# Editing a nanobody against the toxin RelE

The target was the bacterial addiction module toxin RelE: MSKPAPVSVIETPEFLAATRRMMTDEERGLLVDYLAYNPVAGDLIPGTGGVRKLRWGLDGRGKRGGARVVYFYHSEAMPLFALTVYAKSERADLSQADRNDFRRLTAMLADAYTKGSKR

The starting nanobody, numbered sequentially rather than by an antibody scheme, was: QVKLEESGGGLVQAGGSLRLSCAASERIFIGYIMAWFRQAPGAEREFVAVIYSMSGATYYADSVKGRFTISRDNAKVTVYLQMNNLKREDTAVYFCAVGFLLGSVDRESDYYYWGQGTQVTVSS

A model of the two together, with the target as the first chain:
Amino acid sequence: MSKPAPVSVIETPEFLAATRRMMTDEERGLLVDYLAYNPVAGDLIPGTGGVRKLRWGLDGRGKRGGARVVYFYHSEAMPLFALTVYAKSERADLSQADRNDFRRLTAMLADAYTKGSKR
Amino acid sequence: QVKLEESGGGLVQAGGSLRLSCAASERIFIGYIMAWFRQAPGAEREFVAVIYSMSGATYYADSVKGRFTISRDNAKVTVYLQMNNLKREDTAVYFCAVGFLLGSVDRESDYYYWGQGTQVTVSS
């Protein structure tokens, strides 16, 4: 029995900028490793074509709520995209327009990785 | 096709403030970012500031950090640059630009749409 291999993770520039304000590089590494081994752990956001939201604890800074990690994972045929992160208190729920925007983005990413991969 | 139009430039004394606006012809959706660049006479165009569409996170060139603030409206069709404590070295043409969220935020070649620019001149 082979155990599952981790998925490839792409950290977007926005994810890097947002995590820099919220956690250390070591804490970010732990988050990225967690996503790599647990790509479906986050809850699907309806209407986004596969964007997920994961609650992530932020220890060592206080008793504030955790972070919300937003990422896209489709299949092992393409990398997981760590899109952004925010504190629960910083952002209201996503609007329908936001979800429609995400659906356009996830379709673009999936097309880029699936249409050209015959070889 | 996105069209960008900058406004708000002008002549201001050192230490003064200006607010630049960049109006887009359509809403810039989450897959794109908006940024400001500037070009002083005889220099190459340089990055100033960017705002990310998902988190609203911002990133600034070191030369303007703490003095400039990038922001946007709720409809995501207008981006602003509030410039405080202006210095002579801030004199430049300021450009608004739109790029894809995976591109390098400070590399002008990763931006697809550009405005015509607005002149900012900081005197004495």
């Amino acid at each position: 029995m082979s155990k599952p291999a981790p998925v490839s993770v792409i950290e977007t520039p926005e994810f890097l900028a947002a995590t820099r304000r919220m956690m250390t590089d070591e804490e970010r590494g732990l988050l990225v490793d967690y996503l790599a081994y647990n790509p479906v752990a986050g809850d699907l956001i309806p209407g986004t074509g596969g964007v997920r939201k994961l609650r992530w604890g932020l220890d060592g800074r206080g008793k504030r709520g955790g972070a919300r990690v937003v990422y896209f994972y489709h299949s092992e045929a393409m990398p997981l995209f760590a899109l952004t992160v925010y504190a629960k208190s910083e952002r209201a729920d996503l609007s329908q327009a936001d979800r429609n925007d995400f659906r356009r983005l996830t379709a673009m990413l999936a097309d880029a990785y699936t249409k050209g991969s015959k070889r | 096709q996105v069209k960008l139009e900058e406004s708000g430039g002008g002549l201001v004394q050192a230490g003064g403030s200006l607010r630049l606006s960049c109006a887009a012809s359509e809403r810039i959706f989450i897959g794109y970012i908006m940024a400001w660049f500037r070009q002083a006479p005889g220099a190459e165009r340089e990055f100033v500031a960017v705002i990310y569409s998902m988190s609203g996170a911002t990133y600034y060139a070191d030369s303007v950090k703490g003095r400039f603030t990038i922001s946007r409206d709720n409809a995501k069709v207008t981006v602003y640059l509030q410039m405080n404590n202006l210095k002579r070295e801030d004199t430049a043409v300021y450009f608004c630009a739109v790029g894809f969220l995976l591109g390098s935020v400070d590399r002008e070649s990763d931006y697809y749409y550009w405005g015509q620019g607005t002149q900012v001149t900081v005197s004495s």

Every structure and outcome described here was predicted by a model, and none was verified by experiment.

Round 1. We began with the starting nanobody as the template and two edits, Ile30Val in CDR1 and Ser53Tyr in CDR2. Ile30 lay against the target's Asp98, Asp101 and Phe102, with a backbone hydrogen bond to Asp101, while Ser53 grazed the target's Glu14. When the binder carried both edits, its predicted affinity fell. Val30 touched only Asp101, without the hydrogen bond, and Tyr53 found no steady partner. The shorter valine may have underfilled its site, though either edit could have been responsible.

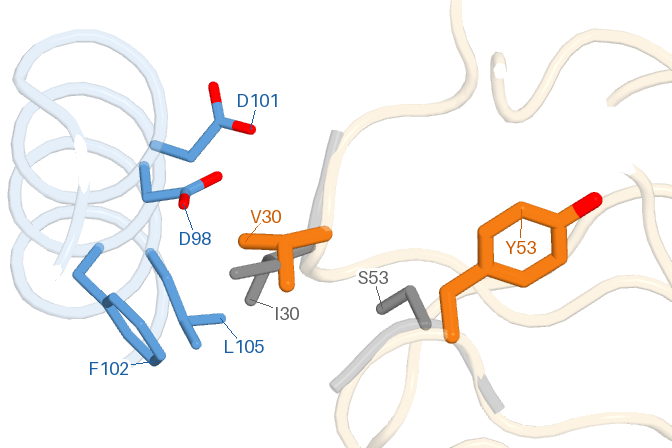
Ile30Val and Ser53Tyr, with old side chains in gray, new ones in orange, and target residues Asp98, Asp101, Phe102 and Leu105 in blue. Each close-up shows one of several predicted models, with close polar atoms joined by dashes; the text goes by what most predictions agree on, which may be fewer bonds.

Round 2. Next came Tyr52Phe and Ser55Tyr, both in CDR2. Tyr52 rested on the target's Pro13, Glu14 and Ala17, and Ser55 hydrogen-bonded to that glutamate. The computed binding call was a gain, and this design became the template. Phe52 kept the same neighbours. Tyr55 retained a backbone hydrogen bond to Glu14 and reached the target's Thr84 and Tyr86. Elsewhere, the binder's Val105 met the target's Pro13, and the binder's Arg27 gained a salt bridge to Asp98. A ring covering the target's strand residues plausibly helped, but the edits were not tested separately.

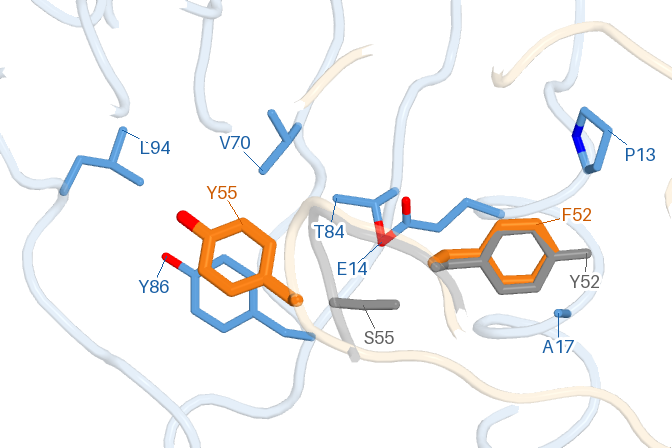
Tyr52Phe and Ser55Tyr beside target residues Pro13, Glu14, Ala17, Thr84 and Tyr86.

Round 3. Phe29Ala removed a CDR1 ring that lay across Asp101, Arg104, Leu105 and Met108 on a target helix. Predicted affinity following this edit turned out higher, so it joined the template. Ala29 touched only Asp101. The binder's Ser53 gained a backbone hydrogen bond to the target's Glu14, while Arg27 lost its bridge to Asp98 and approached the like-charged Arg104. These contacts do not readily explain the gain; perhaps less bulk let the loops settle better.

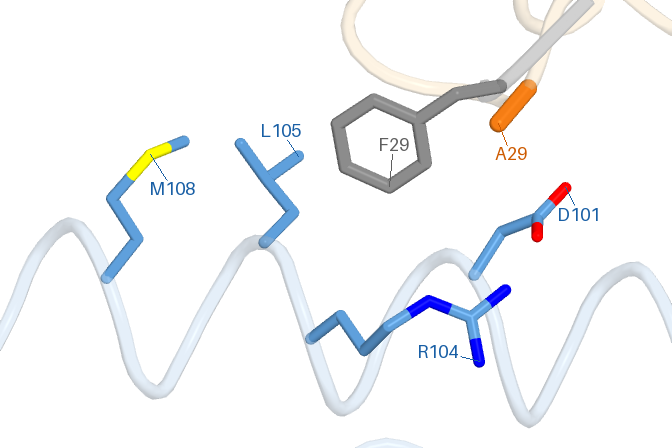
Phe29Ala beside target residues Asp101, Arg104, Leu105 and Met108.

Round 4. The change here was Phe52Tyr with Tyr55Ser, restoring the original CDR2 while keeping Ala29. Phe52 touched the target's Pro13, Glu14 and Ala17, and the Tyr55 ring touched its Thr84, Tyr86 and Arg91. The effect on the binder's modelled hold? Looser. Ser55 hydrogen-bonded to Glu14 but lost the ring's contacts, and the binder's Ser53 bond and Val105 contact disappeared too. The Phe52 and Tyr55 pair thus appeared useful with either residue at position 29, and it stayed.

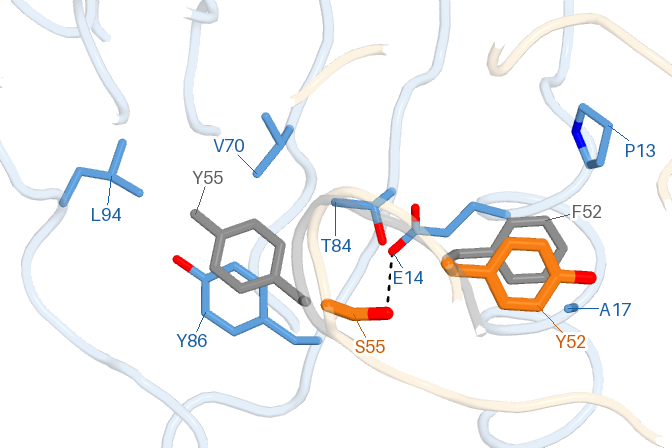
Phe52Tyr and Tyr55Ser beside target residues Pro13, Glu14, Ala17, Thr84 and Tyr86.

Round 5. Ser53Arg replaced the small CDR2 residue that made a backbone hydrogen bond to the target's Glu14. With arginine there, the binder's expected affinity dropped below the template's. Arg53 formed a salt bridge with the target's Asp98 but gave up the bond to Glu14. The new charge pair apparently did not make up for disturbing the loop's fit.

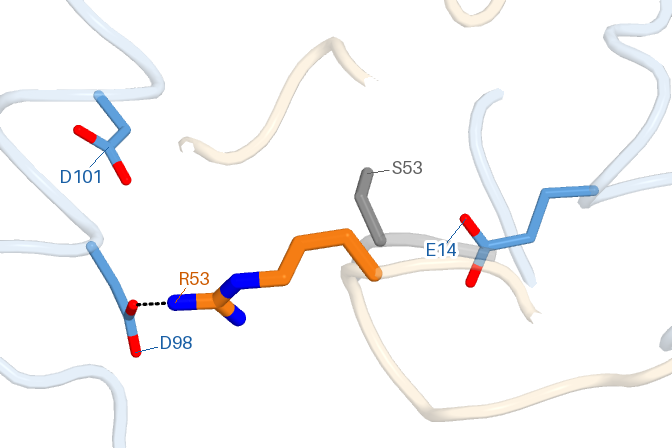
Ser53Arg beside target residues Glu14, Asp98 and Asp101.

Round 6. Ala29Tyr put a ring back into CDR1, where alanine touched only the target's Asp101. The predicted binding call was a loss. Tyr29 also reached the target's Arg104, but the binder's Ser53 lost its bond to Glu14. Both rings tried here had now done worse than alanine, suggesting that bulk at position 29 interfered with the seating of CDR2.

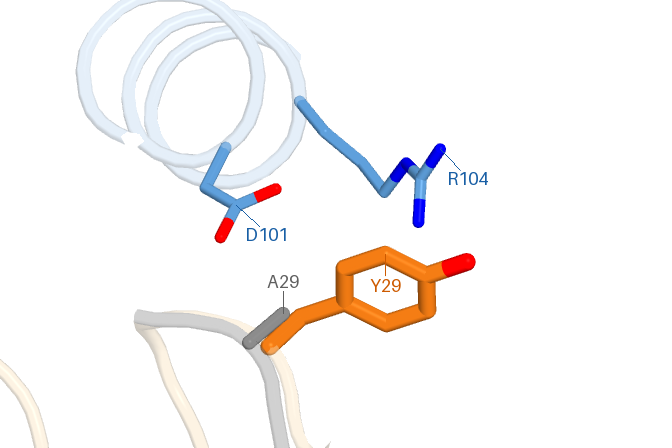
Ala29Tyr beside target residues Asp101 and Arg104.

Round 7. Ile30Leu was paired with Phe52Tyr. Ile30 sat against the target's Asp98, Asp101 and Phe102, and Phe52 against its Pro13, Glu14 and Ala17. Modelled affinity turned out far lower than the template's. Leu30 kept all of isoleucine's partners, Tyr52 lost Ala17, and the binder's Ser53 again lost its hydrogen bond. Altered branching or the added hydroxyl may have spoiled the fit, but such modest contact changes hardly explain so large a drop.

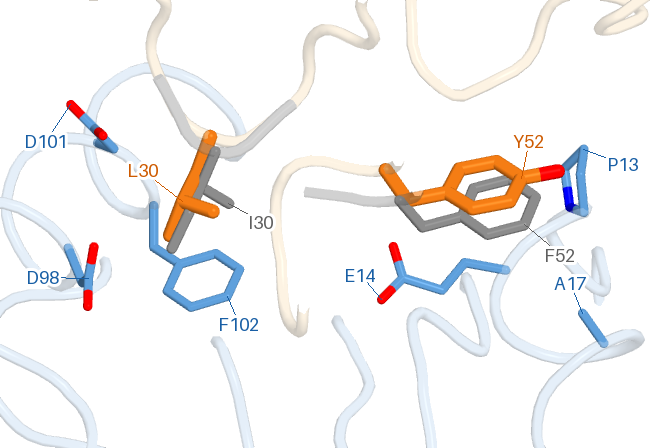
Ile30Leu and Phe52Tyr beside target residues Pro13, Glu14, Ala17, Asp98, Asp101 and Phe102.

Round 8. The edit was Arg27Phe in CDR1, where arginine formed a salt bridge with the target's Asp101 while lying near its positively charged Arg104. The predicted hold was much looser. The model could not place this variant reliably, leaving no new contacts to interpret. The salt bridge was probably worth more than any relief from charge repulsion.

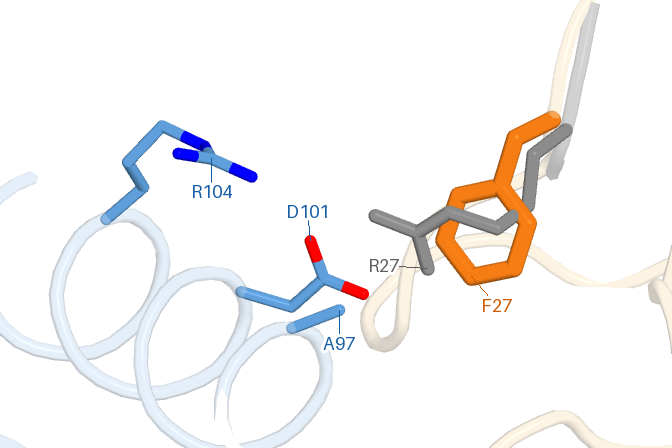
Arg27Phe, laid onto the template's pose, beside target residues Ala97, Asp101 and Arg104.

Round 9. Met54Lys introduced a charge into CDR2. Methionine nestled among the target's Glu14, Leu83, Thr84 and Phe102, with a backbone hydrogen bond to Glu14. Once the binder carried lysine, its computed affinity fell sharply. Lys54 formed a salt bridge with the target's Asp98 instead, the binder shifted, and its Tyr55 lost the backbone bond to Glu14. The largely nonpolar site that suited methionine presumably could not accommodate a charged tip.

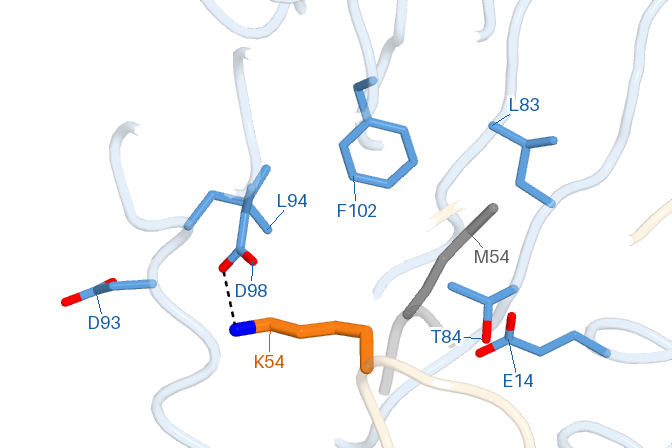
Met54Lys beside target residues Glu14, Leu83, Thr84, Asp98 and Phe102.

Round 10. Phe52His came with Leu101Asn in CDR3. Phe52 covered the target's Pro13, Glu14 and Ala17, and the binder's Leu101 touched the target's Leu105. The computed binding call was a heavy loss, and no trustworthy arrangement of the complex emerged. Making both residues polar probably removed useful hydrophobic packing, although their shares could not be separated.

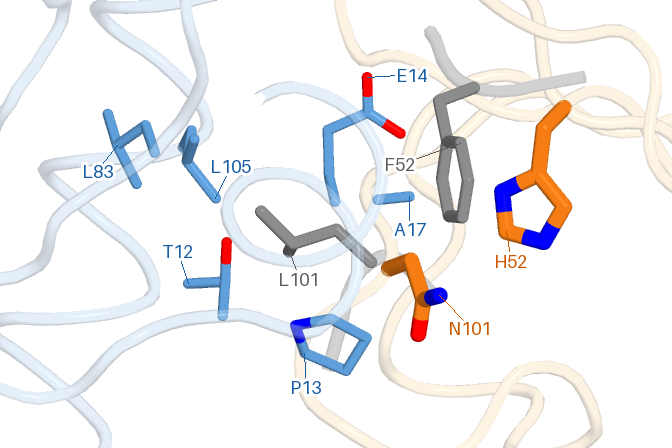
Phe52His and Leu101Asn beside target residues Thr12, Pro13, Glu14, Ala17 and Leu105.

Round 11. Tyr55Leu and Thr58Arg both lay in CDR2. Tyr55 leaned on the target's Thr84, Tyr86 and Arg91, while Thr58 just brushed its Ala17. Predicted affinity following these edits was far lower. Leu55 kept the backbone bond to Glu14 and contact with Tyr86 and Arg91, but lost Thr84, and Arg58 made no lasting contact. The cost could have come from the missing ring, the added charge or both.

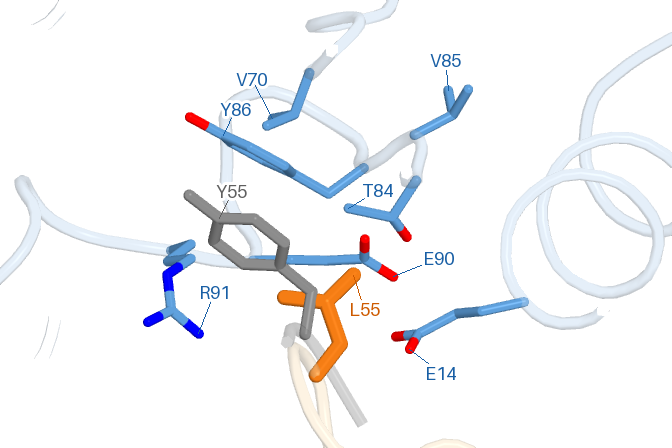
Tyr55Leu beside target residues Glu14, Thr84, Tyr86 and Arg91.

Round 12. The change was Tyr55His alone, exchanging the ring that touched the target's Thr84, Tyr86 and Arg91 for a smaller one. The expected hold? Neither appreciably tighter nor looser, so the template kept tyrosine. His55 preserved the Glu14 backbone bond and the Tyr86 contact, trading Thr84 and Arg91 for the target's Glu90. A flat ring against Tyr86 may have mattered more than its other neighbours did.

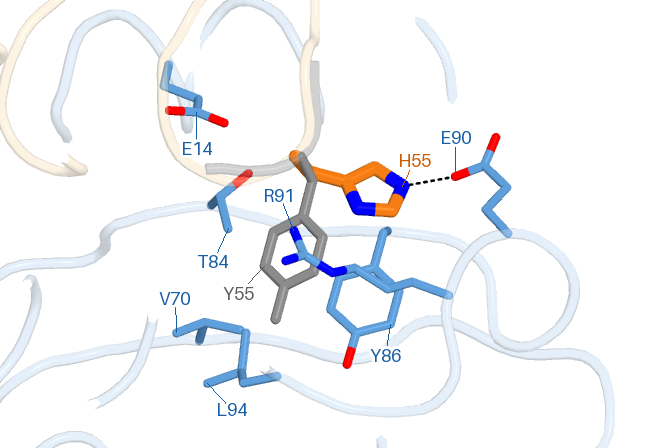
Tyr55His beside target residues Glu14, Thr84, Tyr86, Glu90 and Arg91.

Round 13. Ile30Arg was combined with Phe52Tyr. Ile30 met the target's Asp98, Asp101 and Phe102, and Phe52 met its Pro13, Glu14 and Ala17. With this pair, the binder's predicted affinity fell steeply, and its position on the target became uncertain. Despite the nearby aspartates, position 30 may have needed a compact hydrophobic group against Phe102, though the edit at 52 clouded that reading.

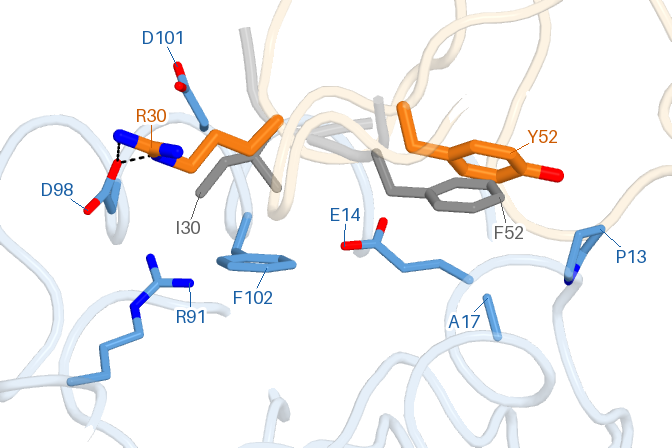
Ile30Arg and Phe52Tyr beside target residues Pro13, Glu14, Asp98, Asp101 and Phe102.

Round 14. Leu102Asn altered a CDR3 residue that rested on the target's Thr12 and Phe81. The modelled binding call was a large loss. Asn102 left both partners and only skimmed the target's Pro13. Since asparagine is close to leucine in size, polarity was the likely cause: an amide gives up favorable contact with water when pressed against a nonpolar ring.

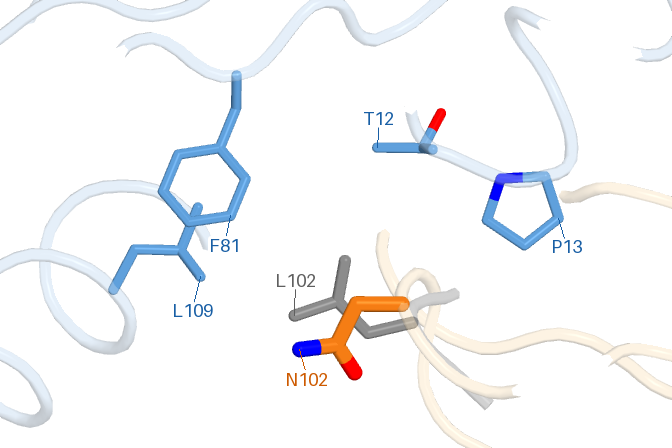
Leu102Asn beside target residues Thr12, Pro13, Phe81 and Leu109.

Round 15. Tyr55Trp was joined by Val105His in CDR3. Tyr55 contacted the target's Thr84, Tyr86 and Arg91, and Val105 sat on its Pro13. Computed affinity turned out lower than the template's. Trp55 kept the Glu14 backbone bond and spread over the target's Val70, Thr84, Tyr86 and Leu94, while His105 scarcely reached Pro13. Either the weakened proline contact outweighed the broader packing, or tryptophan itself may have fitted less well.

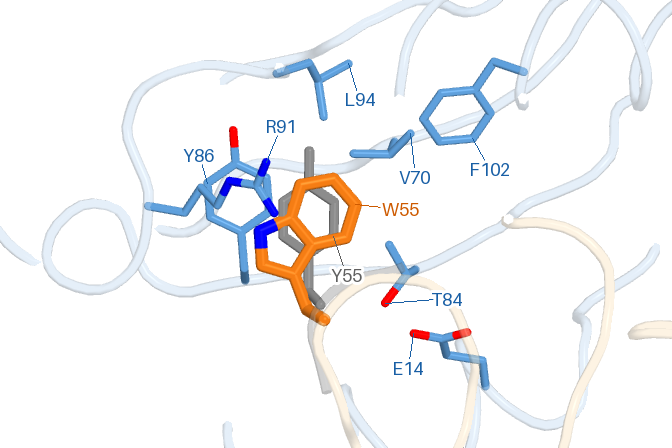
Tyr55Trp beside target residues Glu14, Val70, Thr84, Tyr86 and Leu94.

The best design overall was therefore the template from round 3, carrying Phe29Ala, Tyr52Phe and Ser55Tyr. It was predicted to bind far better than the starting nanobody, with moderate confidence in the modelled interface.

Its sequence was: QVKLEESGGGLVQAGGSLRLSCAASERIAIGYIMAWFRQAPGAEREFVAVIFSMYGATYYADSVKGRFTISRDNAKVTVYLQMNNLKREDTAVYFCAVGFLLGSVDRESDYYYWGQGTQVTVSS

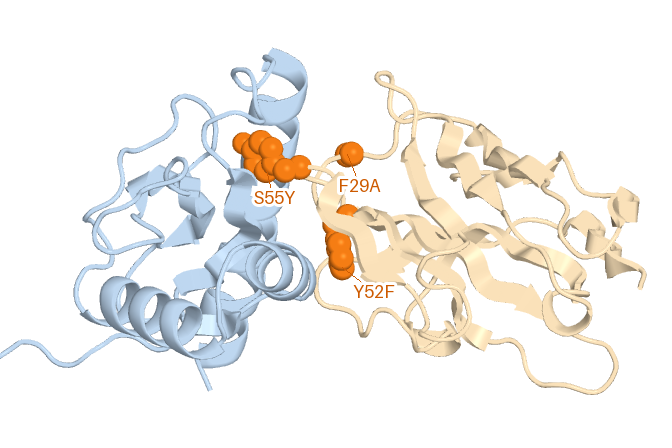
The whole final complex, with the target in pale blue, the binder in pale orange, and the side chains changed by Phe29Ala, Tyr52Phe and Ser55Tyr as orange spheres.

So what did RelE want from a binder? In CDR2, the predictions favored backbone hydrogen bonds from positions 53 to 55 to the target's Glu14, with a small serine at 53 and a nonpolar methionine at 54 reaching the target's Leu83 and Phe102. They favored phenylalanine at 52 together with tyrosine or histidine at 55, against the target's Tyr86. In CDR1, they favored arginine at 27 to pair with the target's Asp101, alanine at 29 and probably isoleucine at 30, which was never edited alone. In CDR3, they favored hydrophobic side chains, most clearly leucine at 102 against the target's Phe81, and less certainly Leu101 and Val105. The binder's Phe100, on the target's Leu105 and Met108, and its framework Lys76, paired with Asp98, went untested.

The predictions argued against rings at 29, polar or charged replacements at hydrophobic contacts, and new salt bridges to the target's Asp98 that came at the expense of the backbone bonds to its Glu14.